# Side-chain changes in a minibinder against the phosphatase TM_1254

A binder at this site had to cover nonpolar side chains on a helix and a strand while accommodating polar backbone groups and nearby charges of both signs. The target was the phosphorylated carbohydrates phosphatase TM_1254 from Roseburia, possibly a single domain of it, and the binder had 93 residues. All structures and binding effects were computed, and experiments might show otherwise.

Target sequence: MKKQYILFDFDGVIVNTEPQNAHYLQETLKSFGVYMDHEELKGFIGVNSREKILHYLSRSKENVSWEMYQKRRKEMGNTYENDAICPMPGLQELFQWMKGRNLKAGLVTSTSAKYIITALNRIKMTDYFSVIVCGDMCEKRKPYPDGYLKAIQLLQAEKDEVVAIEDSSTGIHAAIQAGIDVIGYTGSGIKQDTGEATAVFSSFQDIQHFLETAIL

Starting binder: RRRRRRRKNLTFRIIFRNSDGDSVILFETKPNEPGKFGRLDDDDDDDDDDDDIEEIIEEIEEALEEVAKDRGYKLEEYEDDDDDDSVTFVIYP

Predicted complex (target, then binder):
Amino acid sequence: MKKQYILFDFDGVIVNTEPQNAHYLQETLKSFGVYMDHEELKGFIGVNSREKILHYLSRSKENVSWEMYQKRRKEMGNTYENDAICPMPGLQELFQWMKGRNLKAGLVTSTSAKYIITALNRIKMTDYFSVIVCGDMCEKRKPYPDGYLKAIQLLQAEKDEVVAIEDSSTGIHAAIQAGIDVIGYTGSGIKQDTGEATAVFSSFQDIQHFLETAIL
Amino acid sequence: RRRRRRRKNLTFRIIFRNSDGDSVILFETKPNEPGKFGRLDDDDDDDDDDDDIEEIIEEIEEALEEVAKDRGYKLEEYEDDDDDDSVTFVIYP
């Protein structure tokens, strides 16, 4: 089957945002007198964190509400406005190769549109994608397939023409539930379960080679 | 007239003209069913449902305005007179 479209996840695939998000979480909790060790912090990556954050906030000597946490967290910073954000290695070469092959790119993310627009502008990738579907544009976020199905609809694509690139089990599951092939990307160095992916690679150079030899 | 109305059936589109001059639809949503949009980021958007979608549109417009300023692009907003459920943003050189 000939692929025509590649749908990218953003966090951990286009940019490595998880370390900065974890840092802000850690600093926010510290501002309430709550300290996490390395293993505890790792436990927040890729997990719904509201209940978990409230559990950790119960360690504080203050009576910290969710609203108090959210206000303090917002004051800590915005990962997507951080000057250190840059594209993952090898993406520029991959997109140039895709353009030469007339392959179209889309973005499917659980991150909200305002942050995605801001981040793409700062890393100068606003025009790399034919469609962009953000978390606040869908009723259900990953692992539900809603974002991927929306992107396929907007592209007017057939499912067998589409491959996704994801770094997480929730994103891989969303792609599978949408009925499309999915490549696992581990190049951020953040450990996540990619075992359900069609194939797994740690570099976009290897992803390009796989696309050339096995799928196109 | 205020742009914060008719939220529960609102379809909005964002169209970006890329560096090659092609027009693409960057973002498009339409009402799936009455309900809240899910937000799991660190943005504080736990207001009422009507305010949530209106705030999302305002935040998108603000972000697009920054893109337009940074790139020297123009940003236009369209509402279809025959389709109260549609708001389109177009950004271009």

Initially, the binder's second strand paired with target Ile132, and its helix lay against target Ala113, Lys114, Ile117 and Asn121. Each variant was made from and compared with the parent sequence, the best design up to that point, which was replaced only where stated. All changes were in the binder and came in groups, so their individual effects remained inferences.

## Phe27Gln, Leu40His and Val67Ile

Phe27 packed against target Ile117, Ile132, Cys134 and Met137, Leu40 against target Arg141, and Val67 against target Asn121. Predicted binding was impaired under these changes.

The binder shifted, leaving Gln27 against target Leu154 and His40 without a steady partner, while Ile67 added contact with target Ile117. A polar amide was probably a poor substitute for the ring in this nonpolar patch.

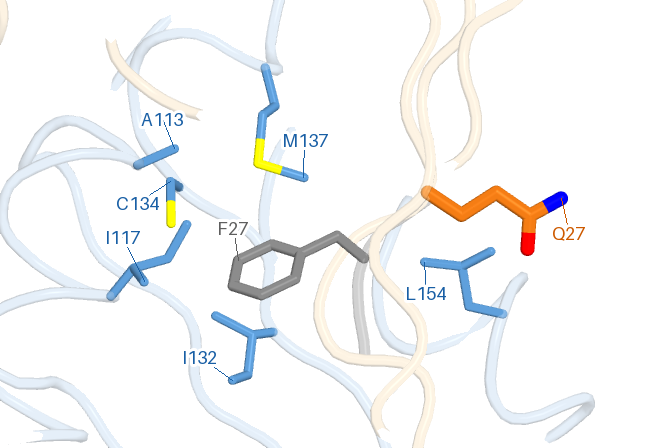
Phe27Gln near target Ile117, Ile132, Cys134, Met137 and Leu154, with the old side chain gray, the new one orange and target residues blue. Each close-up shows one of several predicted models, with close polar atoms joined by dashes; a bond that most other predictions lack is treated as absent in the text.

## Ile25Thr, Leu26Tyr and Thr29Gly

Ile25 grazed target Ser130 and Val131, Leu26 paired with the backbone of target Ile132, and Thr29 hydrogen-bonded to that of target Met137. Our calculations indicated that the changes favored complex formation, and this variant became the parent sequence.

In an adjusted pose, Thr25 hydrogen-bonded to the backbone of target Thr126 and Phe129. Tyr26 extended the strand pairing to target Ser130 and packed against target Leu154, and binder Asn32 paired with target Asp136. These gains plausibly outweighed the bond lost with Gly29.

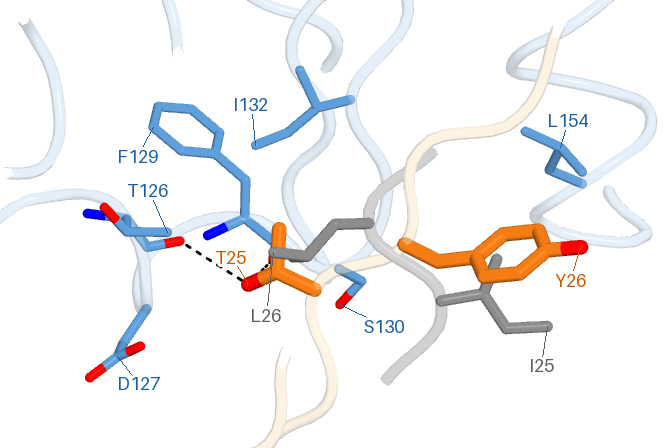
Leu26Tyr and Ile25Thr with target Thr126, Phe129, Ser130, Ile132 and Leu154.

## Phe16Asp, Gly38Asn and Asp47Tyr

Phe16 rested on target Thr126, whereas Gly38 and Asp47 had no steady partners. With the changes introduced, predicted affinity fell sharply.

Asn38 gained a backbone hydrogen bond to target Arg141, but Asp16 scarcely reached target Thr126 and binder Tyr26 lost its pairing with target Ser130. Removing the ring may have unsettled the binder's sheet.

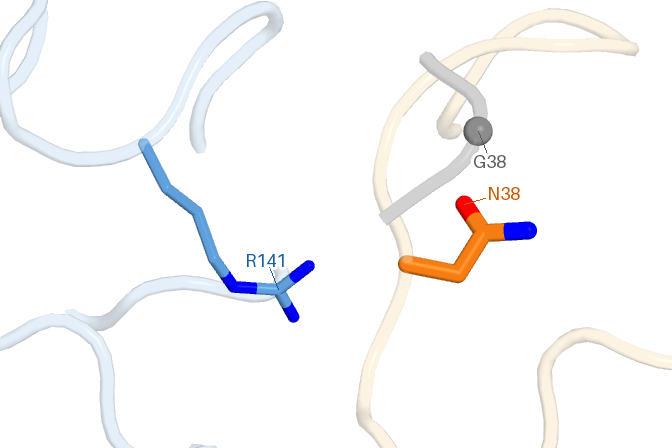
Gly38Asn beside target Arg141, with the old binder superposed on the new pose.

## Tyr26Pro, Asp45Asn, Asp47Glu and Leu64Ile

Tyr26 paired with the target strand, Leu64 packed against target Ile117, Asp45 grazed target Gln70 and Tyr115, and Asp47 was free. The variant was annotated as strongly affinity-reducing in the model.

Pro26 lost the strand pairing, consistent with proline's lack of an amide hydrogen, and Ile64 hardly reached target Ile117. New contacts of Asn45 with target Tyr80 and Glu47 with target Arg73 did not compensate.

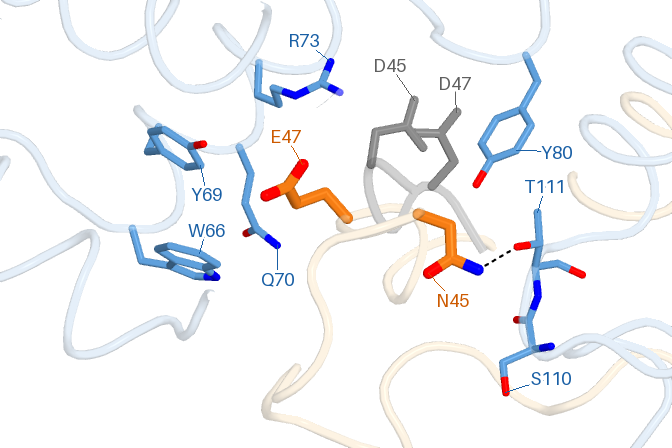
Asp45Asn and Asp47Glu near target Gln70, Arg73 and Tyr80, with the old binder superposed on the new pose.

## Glu59Gln and Leu64Tyr

Glu59 formed a salt bridge with target Lys114, and Leu64 contacted target Ile117. Modelled binding was severely impaired.

Both new residues retained their partners, but neutral Gln59 could not form the salt bridge. The binder moved, and its Phe27 left target Cys134. Lost charge pairing, the bulk of tyrosine, or both could have been responsible.

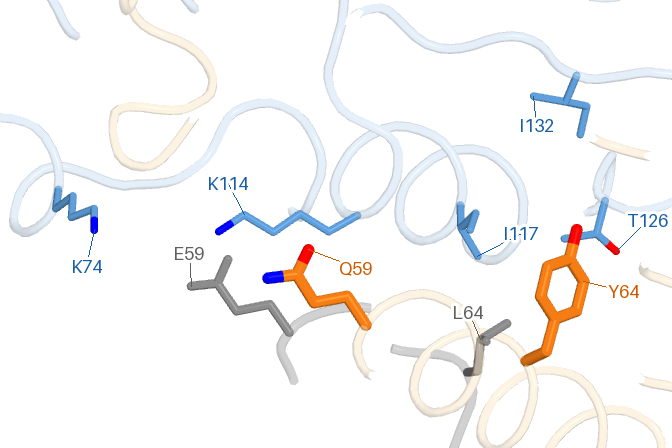
Leu64Tyr and Glu59Gln with target Lys114 and Ile117.

## Tyr26Trp, Gly38Gln and Asp44Glu

Tyr26 paired with target Ser130 and Ile132 and covered target Leu154; Gly38 and Asp44 made no lasting contact. Calculations indicated that these changes disfavored complex formation.

Trp26 packed instead against target Ile117, Leu120 and Ile132 and lost the bond to target Ser130, while binder Phe27 left target Ile117. The larger ring appeared to rearrange the strand at its neighbors' expense.

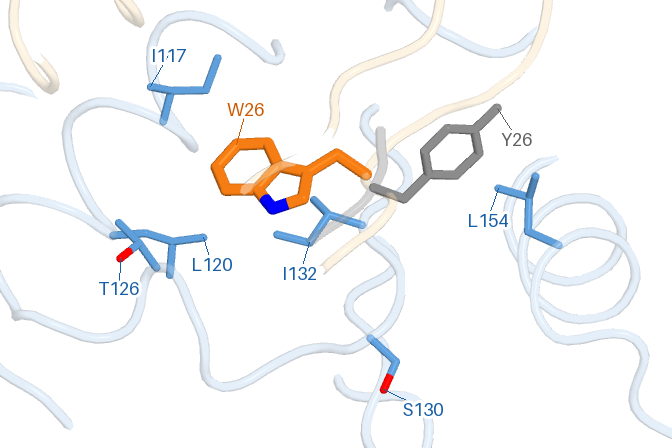
Tyr26Trp among target Ile117, Leu120, Ser130, Ile132 and Leu154.

## Asp50Glu and Ala63Gln

Ala63 sat against target Lys114 and Ile117, and Asp50 had no steady partner. With both changes, computed affinity fell.

Gln63 added a hydrogen bond to target Thr118, but the pairing with target Ser130 passed from binder Tyr26 to Thr25, which lost its bond to target Phe129. A longer side chain between the helices may have displaced the strand.

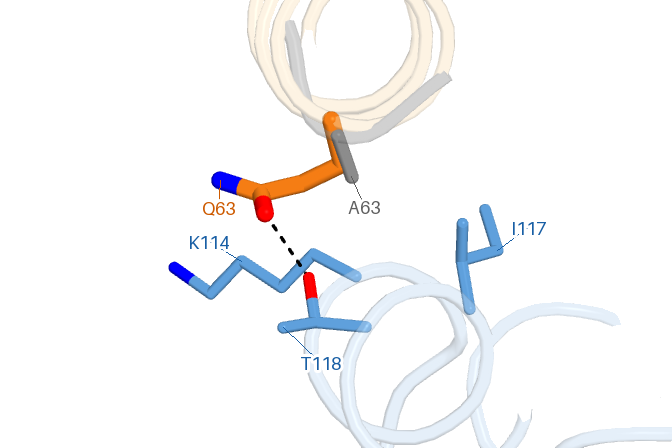
Ala63Gln with target Lys114, Ile117 and Thr118.

## Glu28His, Lys36Arg, Asp44Val and Glu55Asp

Glu28 formed a salt bridge with target Lys150 and packed against target Leu154; the other three residues lacked steady contacts. The predicted annotation was strongly affinity-reducing.

His28 lost both interactions and only brushed target Asp136 and Met137, while binder Ala63 left target Lys114. Removal of the carboxylate facing a lysine was the likeliest cause.

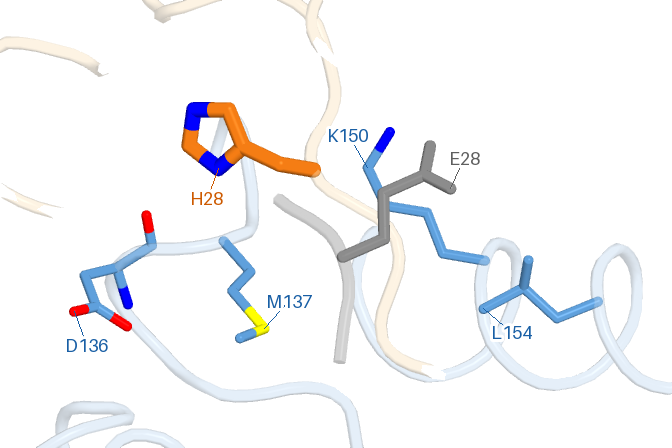
Glu28His near target Asp136, Met137, Lys150 and Leu154.

## Phe16Leu, Phe37Trp, Asp43Glu and Asp47Ser

Phe16 contacted target Thr126 and Phe37 target Glu139, while Asp43 skimmed target Thr111 and Ser112 and Asp47 was free. Binding was predicted to be greatly impaired.

Leu16 kept its partner and Trp37 reached target Met137, but binder Thr25 lost contact with target Phe129 and Ile132. The changed residues' own contacts did not explain so large a decline.

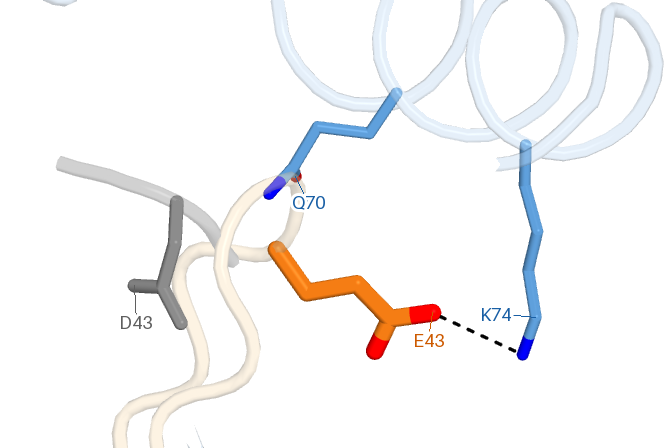
Asp43Glu near target Gln70 and Lys74, with the old binder superposed on the new pose.

## Leu40Val, Asp43Ser and Val67Ile

Leu40 and Asp43 touched the target only lightly, and Val67 packed against target Asn121. Our calculations indicated that the changes strongly disfavored complex formation.

Ile67 again reached target Ile117, while binder Ala63 lost target Lys114. Both variants carrying Ile67 fared poorly, suggesting crowding between the helices, although neither isolated this change.

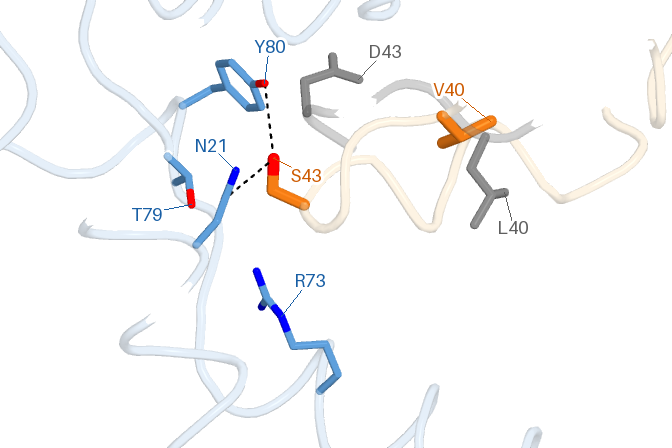
Asp43Ser and Leu40Val near target Asn21, Arg73 and Tyr80, with the old binder superposed on the new pose.

## Lys30Arg and Pro31Met

Lys30 lay loosely along target Asp136, Met137 and Cys138, and Pro31 grazed target Asp136. With these changes, predicted affinity rose, and the variant became the parent sequence.

The pose held, and Arg30 paired with the backbone of target Met137, although binder Asn32 lost its bond to target Asp136. Because the new bond involved the main chain, relief of proline's conformational restriction may have mattered as much as the arginine.

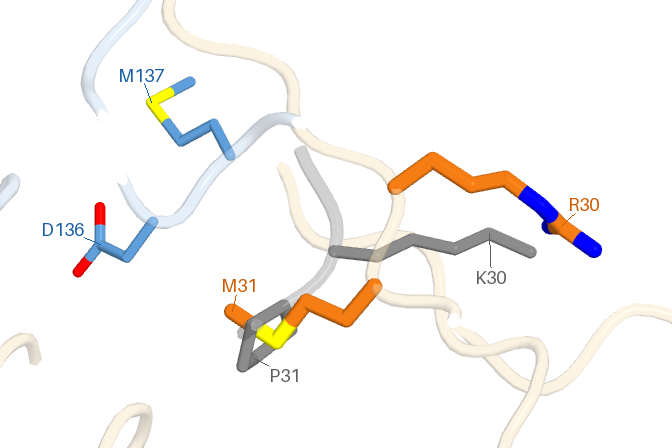
Lys30Arg and Pro31Met beside target Asp136 and Met137.

## Arg39Gln, Leu40Phe and Asp44Met

Leu40 packed against target Asn21, while Arg39 brushed target Ser112 and Asp44 target Ser49 and Arg50. The computed annotation was approximately affinity-neutral, and the parent sequence was retained.

Gln39 had no steady partner, and Phe40 and Met44 only skimmed target Asn48 and its surroundings. These loop positions seemed to contribute little.

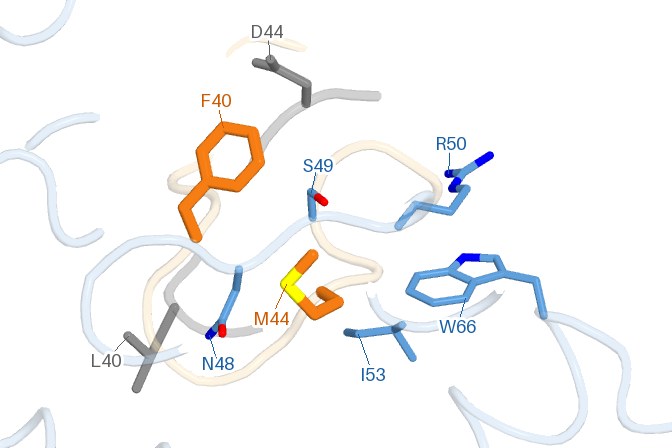
Asp44Met and Leu40Phe near target Asn48, Ser49 and Arg50, with the old binder superposed on the new pose.

## Asn18Arg, Tyr26Asn, Arg30Phe and Asp48Trp

Asn18 contacted target Asp127, Tyr26 and Arg30 made backbone bonds to the target, and Asp48 was free. Predicted binding was heavily impaired.

Asn26 kept the bond to target Ser130 but lost target Ile132 and Leu154. Phe30 no longer paired with target Met137, and the salt bridge from binder Glu28 to target Lys150 disappeared. The strand had probably loosened at both ends.

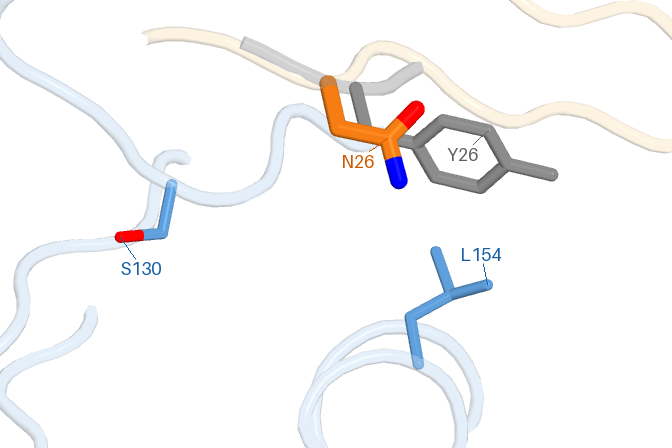
Tyr26Asn with target Ser130 and Leu154.

## Phe16Arg, Arg30Pro, Asp45Ser and Ile60Pro

Phe16 packed against target Thr126 and Ile60 against target Ala113; Arg30 paired with target Met137, and Asp45 was free. Calculations showed complex formation to be strongly disfavored.

Arg16 gained a salt bridge with target Asp127, but Pro30 lost the backbone pairing and Pro60 left target Ala113. Prolines within a strand and a helix likely disrupted both binding elements.

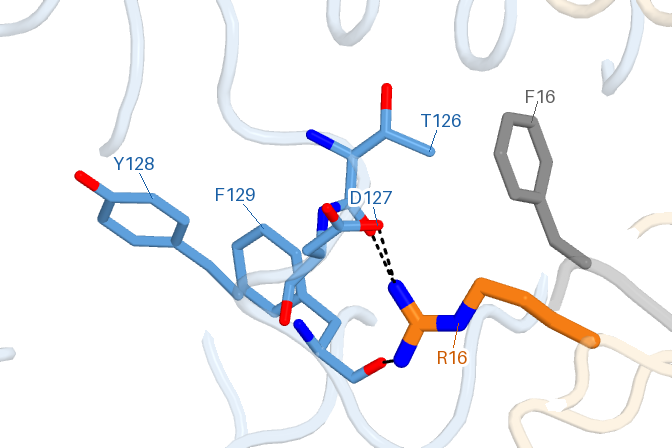
Phe16Arg with target Thr126 and Asp127.

## Phe12Leu, Arg17Leu, Gly35Val and Arg39Val

Phe12 packed against target Met137 and Arg39 grazed target Ser112, whereas Arg17 and Gly35 had no steady partners. With the changes introduced, modelled affinity rose, and this variant became the parent sequence.

Val35 packed against target Arg141, and in the shifted pose binder Val24 and Met31 settled on target Asp127 and Asp136, respectively. Leu12 only brushed target Met137, and Leu17 and Val39 made no lasting contact. The added packing plausibly accounted for the gain.

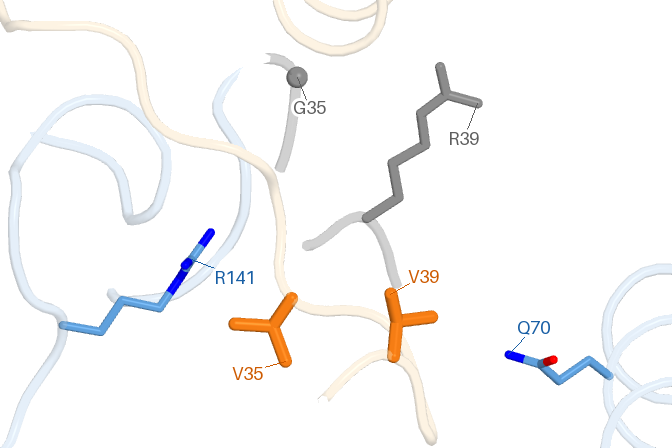
Arg39Val and Gly35Val with target Gln70 and Arg141, with the old binder superposed on the new pose.

## Val24His, Thr25Arg and Glu33Asp

Val24 contacted target Asp127, Thr25 bonded to the backbone of target Thr126 and Phe129, and Glu33 grazed target Arg141. The predicted annotation was strongly affinity-reducing.

Arg25 bonded to the backbone of target Thr126 and Asp127 but lost packing on target Ile132. His24 left target Asp127, and binder Tyr26 lost its pairing with target Ser130. Larger side chains apparently fitted poorly at this end of the strand.

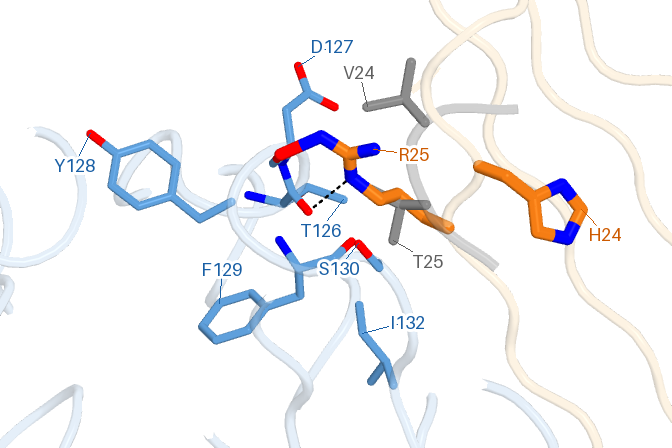
Thr25Arg and Val24His near target Thr126, Asp127, Phe129, Ser130 and Ile132.

## Final design and preferences of the site

The best design carried Phe12Leu, Arg17Leu, Ile25Thr, Leu26Tyr, Thr29Gly, Lys30Arg, Pro31Met, Gly35Val and Arg39Val. It was predicted to bind far better than the starting sequence, with a confidently modelled interface.

Final binder: RRRRRRRKNLTLRIIFLNSDGDSVTYFEGRMNEPVKFGVLDDDDDDDDDDDDIEEIIEEIEEALEEVAKDRGYKLEEYEDDDDDDSVTFVIYP

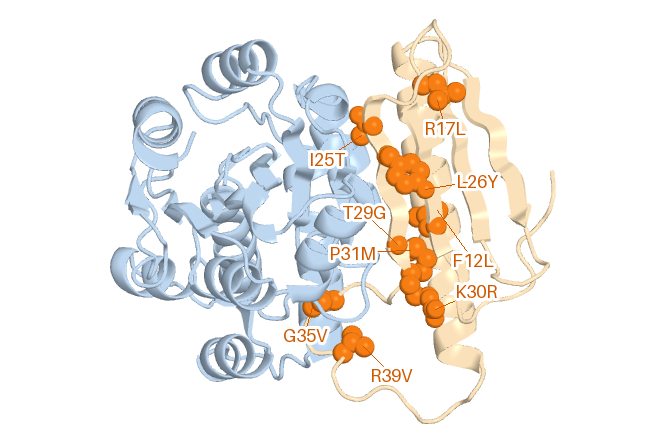
The final complex, with the target pale blue, the binder pale orange and side chains differing from the start as orange spheres.

The predictions favored a binder strand secured to the target's backbone at both ends. At one end, compact Val24 packed on target Asp127, the small polar Thr25 engaged target Thr126 and Phe129, and Tyr26 paired with target Ser130 and Ile132 while covering target Leu154. At the other, Arg30 and Asn32 bonded along target residues 136 to 139, with nonpolar Met31 and Val35 packing alongside. Between them, the models favored aromatic Phe27 in the target's nonpolar patch and acidic Glu28 facing target Lys150. On the neighboring binder strand, every variant replacing aromatic Phe16 fared much worse.

On the binder helix, the predictions favored acidic Glu59 opposite target Lys114, small Ala63, and aliphatic Ile60, Leu64 and Val67 along target Ala113, Ile117 and Asn121. They disfavored variants that put proline in the strand or helix, enlarged residues between the helices, or removed either glutamate. A new hydrogen bond or salt bridge did not rescue variants in which the strand's contacts were disturbed.